Student: The target is an HTH MarR-type domain-containing protein from unclassified Blastocatellia: MSLAERSKPQDGDIYSQLTSARSYLRKVDDFYARAAAEHNTTLEHYQVLLAVHCLSEHPLPLRILAEHLVRDRTATGQLCRRMEQLGLLTLTYESNSHRPQLLASLSERGAEVLQTITQAGLGKRDDYLRSLSPDKRSYLAEAVRFSWLEGLELGSDQSRQKKPANHR

The starting minibinder is: MTLEELIKKAKEDVYNLMAQEYFRQEDENGGKEMSDEELEELKAEYKELEDRQVDLVIEEYERENQ

The predicted pose of the binder on its target:
Amino acid sequence: MSLAERSKPQDGDIYSQLTSARSYLRKVDDFYARAAAEHNTTLEHYQVLLAVHCLSEHPLPLRILAEHLVRDRTATGQLCRRMEQLGLLTLTYESNSHRPQLLASLSERGAEVLQTITQAGLGKRDDYLRSLSPDKRSYLAEAVRFSWLEGLELGSDQSRQKKPANHR
Amino acid sequence: MTLEELIKKAKEDVYNLMAQEYFRQEDENGGKEMSDEELEELKAEYKELEDRQVDLVIEEYERENQ
């Protein structure tokens, strides 16, 4: 059945699930943005702290950080230098590399800020979820699971044939 | 700190200054990586600074340990 033949979207249809999952993720960003503002920082800084903590390389090369954030290298470098001035990151250069490479790690204060904002943002998320009707919560949980499973099912079945690290 | 550690720190500090200049020039050039030739010239310039800083560290260490 073509899209034009559908009379209206219904709970559980793929289009409603996609837009609902996107709307939820934007609300989650807003929860963390407000939590960050309460602690005199920004969602942008929080996203950097989170990525530096969670991505597998430690300390984290800024080229990998920029790719994860979907930002250009120059803007990422400027952002990280500002965060170092604020005491949130420690930036180092990879020793003896032929070309200079910038690496990021969390300072002690950056780790504290990350933890505090994460807990506050989860609290705001939980309050939002508790405010929803049972039907809306169930629908939202299904929409989020669908978006997650769609990506995982494709990648998991390719399972470790494994390849294609980037799109060069 | 030992003399060896002080020398290592001086070399690291000069390397960081060179790396800062490398990224400043990259930013000025719209994010385009400098050529290998430009990079070798930059490294040569900062090698002179490194040598001077190491000499200063050695002189200061010897003065403090007399």

Where do they meet?

Tutor: The binder's first two helices and connecting loop lie against the target's strand residues Tyr93 and Leu102, the intervening loop bearing His98, Arg99 and Pro100, and helical Arg81. All structures and outcomes here are computed, not measured. Each variant mutates the template, the best binder so far.

Student: Is Asp27Glu a stronger or weaker candidate?

Tutor: Neither; it is predicted to be equivalent. This first-helix residue trades a salt bridge with target Arg81 for contact with Thr74 and a hydrogen bond to Gln78, apparently an even exchange. Asp27 stays.

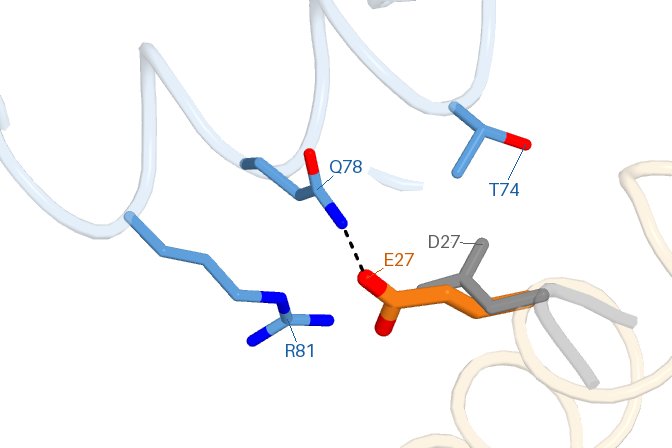
Asp27Glu, old side chain gray and new orange, with target Thr74, Gln78 and Arg81 in blue. Only one of the repeated predictions is pictured each time, with dashes for its possible hydrogen bonds; the discussion ignores those that don't recur across predictions.

Student: Sort Ala19Lys/Glu33Val/Lys43Arg: stronger, weaker or unchanged?

Tutor: Much weaker, by prediction. No reliable pose emerges. In the template, Ala19 rests on target Tyr93 and Pro100, Glu33 pairs with Arg99, and Lys43 hydrogen-bonds to His98. Crowding or the lost charge pair could be responsible.

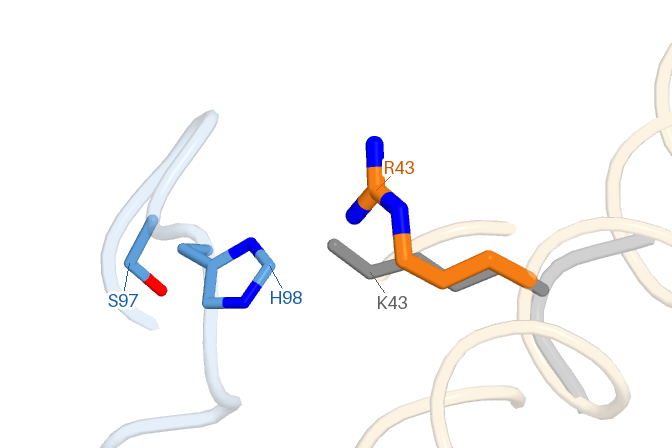
Lys43Arg overlaid on the earlier pose, near target Ser97 and His98.

Student: Is Asn16Phe worth pursuing?

Tutor: Yes, predicted binding is far better, and it becomes the template. Asn16 touches only target Tyr93, whereas Phe16 reaches from the first helix to Gly77, Arg81, Tyr93 and Leu102. The ring probably fills a hydrophobic gap between helix and strands, where glycine leaves room. Binder Asp13 also gains a salt bridge to Arg81.

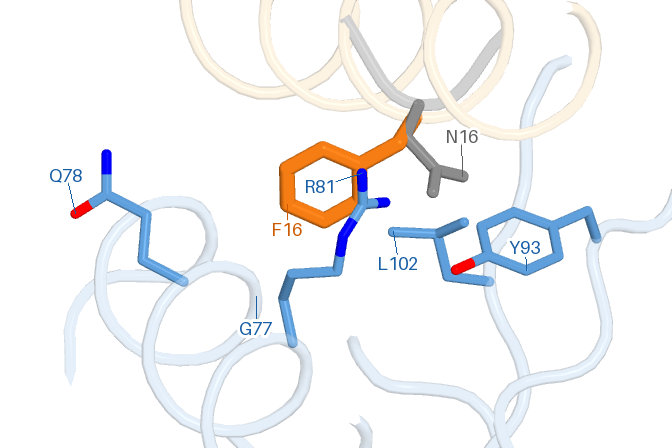
Asn16Phe, old binder overlaid on the new pose, with target Gly77, Arg81, Tyr93 and Leu102.

Student: Would Tyr15Gln strengthen or weaken binding?

Tutor: Weaken it, the prediction says. Tyr15 lies against target Tyr93, Glu94 and Leu102 and hydrogen-bonds to Gln101's backbone. Glutamine keeps only Tyr93, suggesting that a broad ring covers this surface better.

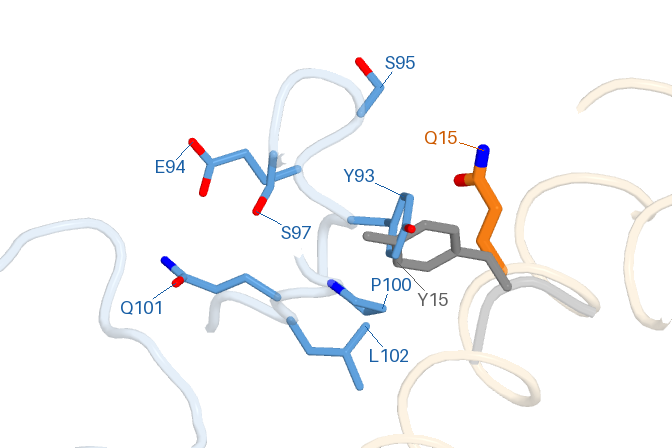
Tyr15Gln with target Tyr93, Glu94, Gln101 and Leu102.

Student: Which bin for Gln25Tyr/Gly31Leu/Leu39Phe?

Tutor: Stronger in the model, so all three enter the template. Position 25 makes no lasting contact either way. In the binder's loop, Leu31 meets target Arg73, which glycine does not. On the second helix, Phe39 lies against Arg99 and Pro100, where leucine touches His98 and Arg99. Added nonpolar contact may help, though no mutation can be credited alone.

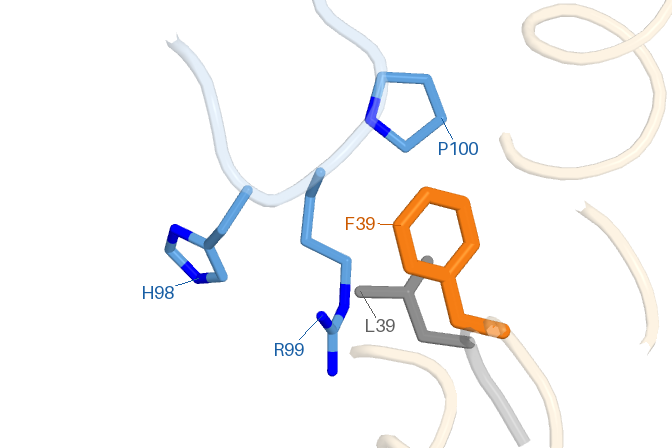
Leu39Phe with target His98, Arg99 and Pro100.

Student: Does Met18Phe/Phe23Lys/Leu31Asp merit pursuing?

Tutor: No, expected binding is far worse, without a dependable pose. Met18 only grazes target Pro100, but Phe23 nestles against Arg63, Arg73 and Leu102, and Leu31 against Arg73. Lysine would replace that ring with a positive charge among arginines, one plausible cause.

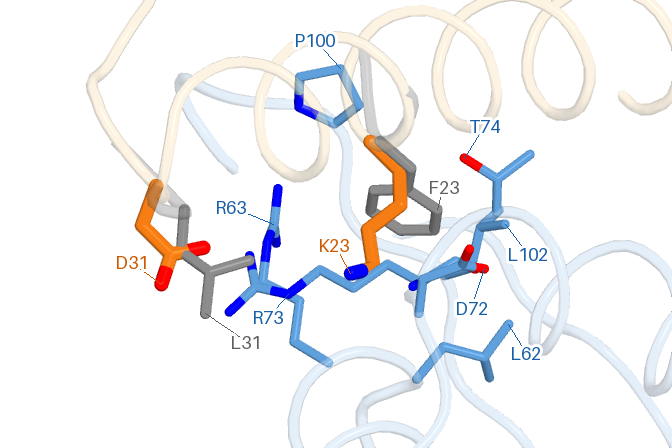
Phe23Lys and Leu31Asp overlaid on the earlier pose, near target Arg63, Arg73 and Leu102.

Student: Is Asp13Lys/Glu26Lys/Glu33Tyr stronger or weaker?

Tutor: Far weaker, computationally, and its placement is uncertain. The template's acids all form salt bridges: Asp13 with target Arg81, Glu26 with Arg63 and Arg73, and Glu33 with Arg99. The lysines probably turn attraction into repulsion.

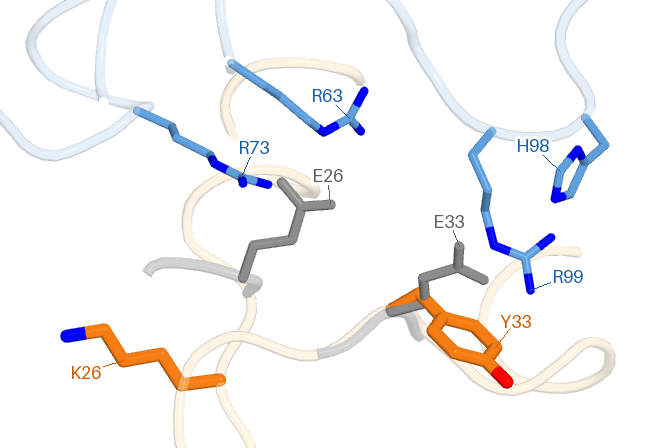
Glu26Lys and Glu33Tyr overlaid on the earlier pose, near target Arg63, Arg73 and Arg99.

Student: How would you classify Asp27Ala?

Tutor: As a much weaker predicted binder. In this template, Asp27 hydrogen-bonds to target Thr74 and to the backbone of Arg73 and Thr74. Alanine loses these, and binder Arg24 also lets go of Thr74. The carboxylate seems to cap the start of the target helix, outweighing any repulsion from nearby Asp72.

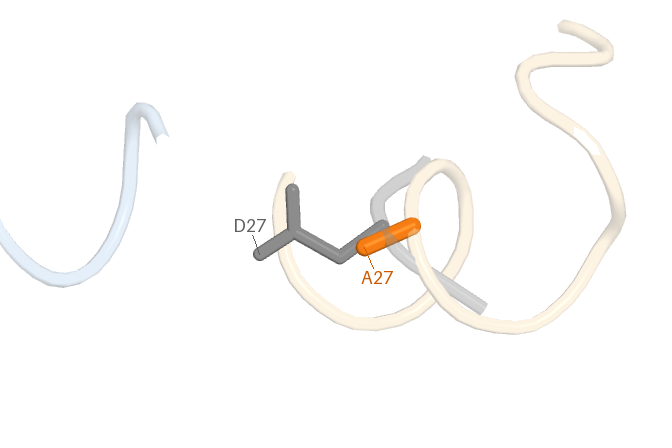
Asp27Ala, old binder overlaid on the new pose, with no target residue near enough to draw.

Student: Is Tyr15Phe/Arg24Lys/Asp36Thr worth taking further?

Tutor: Not for binding, which is predicted to be about unchanged; the template stays. Phe15 gives up hydrogen bonds to the target's backbone but still covers Tyr93 and Pro100. Lys24 preserves the backbone bond to Thr74, while Thr36 drops the salt bridge to Arg99. Considering Tyr15Gln too, the ring probably matters more than its hydroxyl.

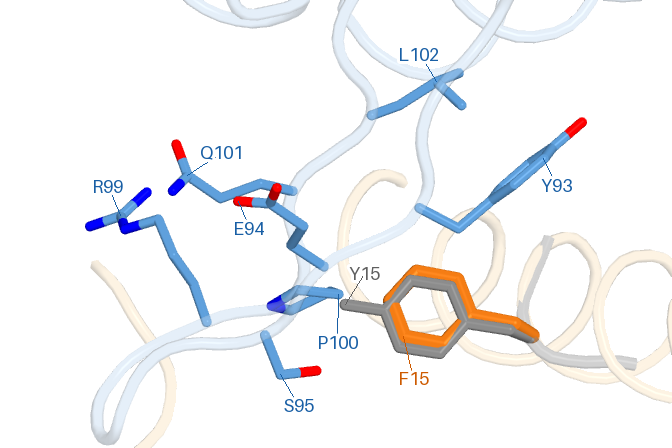
Tyr15Phe with target Tyr93, Glu94, Pro100 and Gln101.

Student: Would Asp27Glu/Glu33Gln/Phe39Ala be stronger or weaker?

Tutor: Much weaker, the model suggests. Glu27 retains the hydrogen bonds to target Arg73 and Thr74. Gln33 touches Arg99 without a salt bridge, and Ala39 loses Pro100 and scarcely reaches Arg99. A looser hold on that target loop seems the likelier cause.

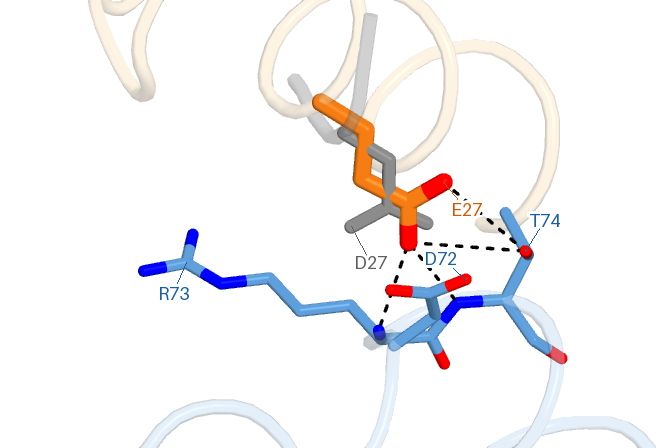
Asp27Glu with target Asp72, Arg73 and Thr74.

Student: Which bin does Asp13Tyr fall into?

Tutor: No predicted change, so Asp13 remains. Tyrosine lies against target Arg81 instead of forming a salt bridge. Aromatic rings can associate favorably with arginine, which may compensate.

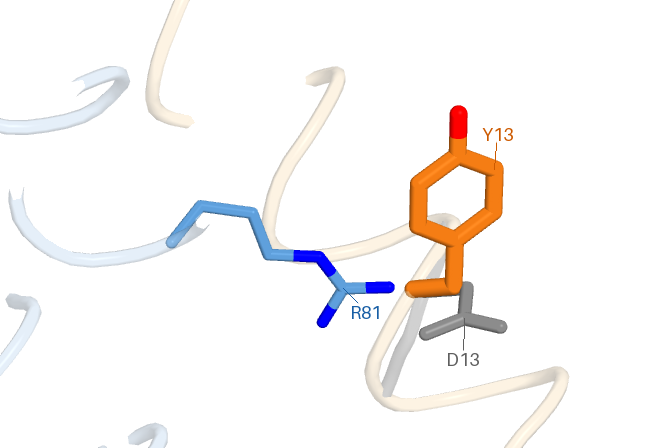
Asp13Tyr with target Arg81.

Student: Is Gln20Thr worth pursuing?

Tutor: Not for binding; it is computed to be about level, and Gln20 stays. Glutamine contacts target Thr74 and Gly77 and hydrogen-bonds to Thr74's backbone. The shorter threonine merely brushes Thr74 and Gln78, so that bond appears dispensable.

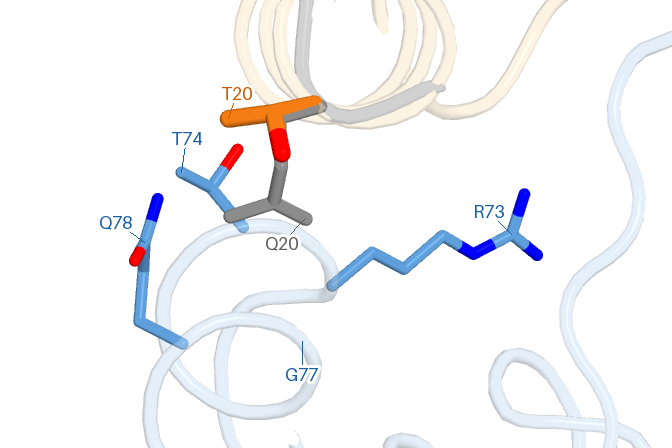
Gln20Thr with target Thr74, Gly77 and Gln78.

Student: Is Phe16Asn/Glu26Met/Phe39Leu a stronger or weaker candidate?

Tutor: Far weaker by prediction, with no trustworthy pose. It removes the rings lying against target Tyr93 and Pro100, plus the acid bridging Arg63 and Arg73. The earlier Asn16Phe result suggests that this reversal contributes.

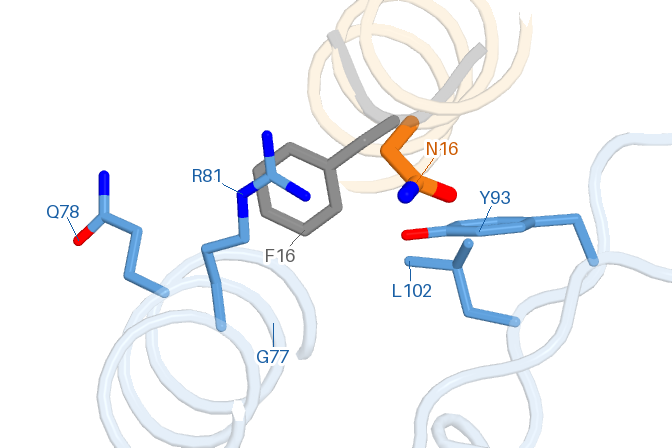
Phe16Asn overlaid on the earlier pose, near target Gly77, Arg81, Tyr93 and Leu102.

Student: Sort Leu6Met/Tyr22Val/Phe23Glu for me.

Tutor: A much weaker binder is expected, with no settled pose. Leu6 has no lasting target contact, but Tyr22 lies against target Arg99 and Pro100, hydrogen-bonding to the arginine. Phe23 sits among arginines, yet variants with either charge there fare poorly. Losing aromatic surface could explain both, although each carries other mutations.

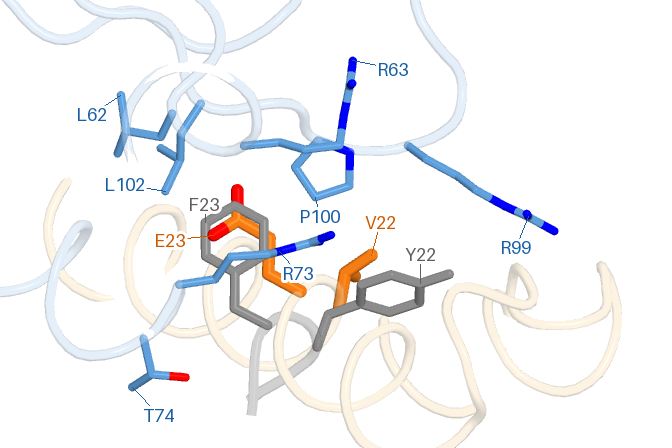
Phe23Glu and Tyr22Val with target Arg63, Arg73, Arg99, Pro100 and Leu102.

Student: Does Glu26Asp deserve following up?

Tutor: No, it is predicted to bind far worse. Aspartate keeps the salt bridge to target Arg73 but loses Arg63. Binder Phe23 also parts from Arg63, and Leu31 from Arg73. The charge is identical, so reach probably matters.

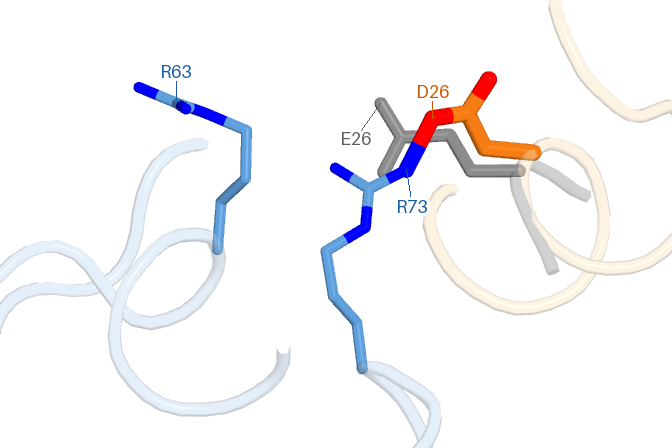
Glu26Asp with target Arg63 and Arg73.

Student: Would Glu12Lys/Met34Arg/Phe39Pro be stronger or weaker?

Tutor: Far weaker in the model, which finds no convincing pose. In the template, Glu12 touches target Tyr93, Met34's backbone hydrogen-bonds to Arg99, and Phe39 covers Arg99 and Pro100. The added positive charges may be repelled, and proline both removes a ring and could distort the second helix.

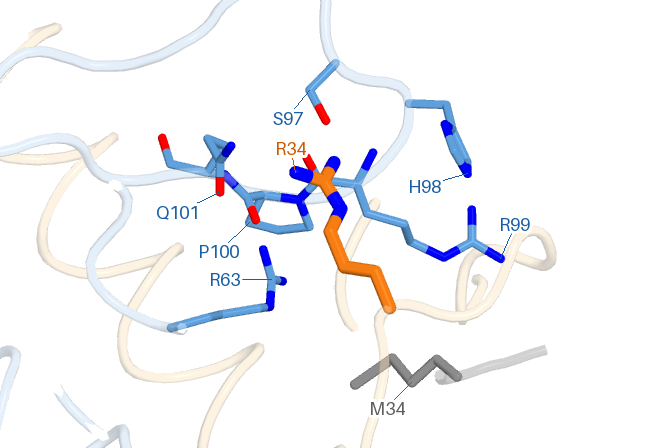
Met34Arg overlaid on the earlier pose, near target His98, Arg99 and Pro100.

Student: Which design is best overall?

Tutor: The one carrying Asn16Phe/Gln25Tyr/Gly31Leu/Leu39Phe, predicted to bind far better than the start, with a confidently modelled interface: MTLEELIKKAKEDVYFLMAQEYFRYEDENGLKEMSDEEFEELKAEYKELEDRQVDLVIEEYERENQ

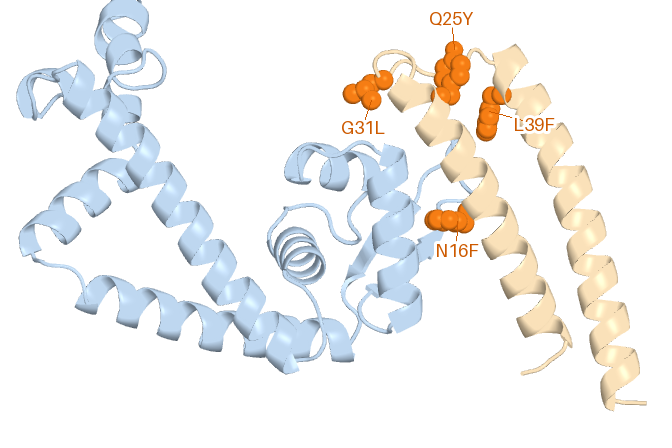
The final complex, target pale blue and binder pale orange, with mutated side chains as orange spheres.

Student: What does this target want from a binder?

Tutor: The predictions favor aromatic rings together with well-placed acids. Single mutations support Phe16 between target Gly77, Arg81, Tyr93 and Leu102, a ring at binder position 15, long Glu26 spanning Arg63 and Arg73, and a hydrogen-bond acceptor such as Asp27 at the Arg73–Thr74 backbone.

Combined mutations suggest, less firmly, keeping binder Tyr22, Phe23, Leu31, Glu33 and Phe39. Positions 13 and 20 tolerate the individual substitutions tried, as apparently do 24 and 36. The predictions argue against shortening the acid at 26, stripping 27 to alanine, removing interface rings and, probably, pointing positive charges at the target's arginines.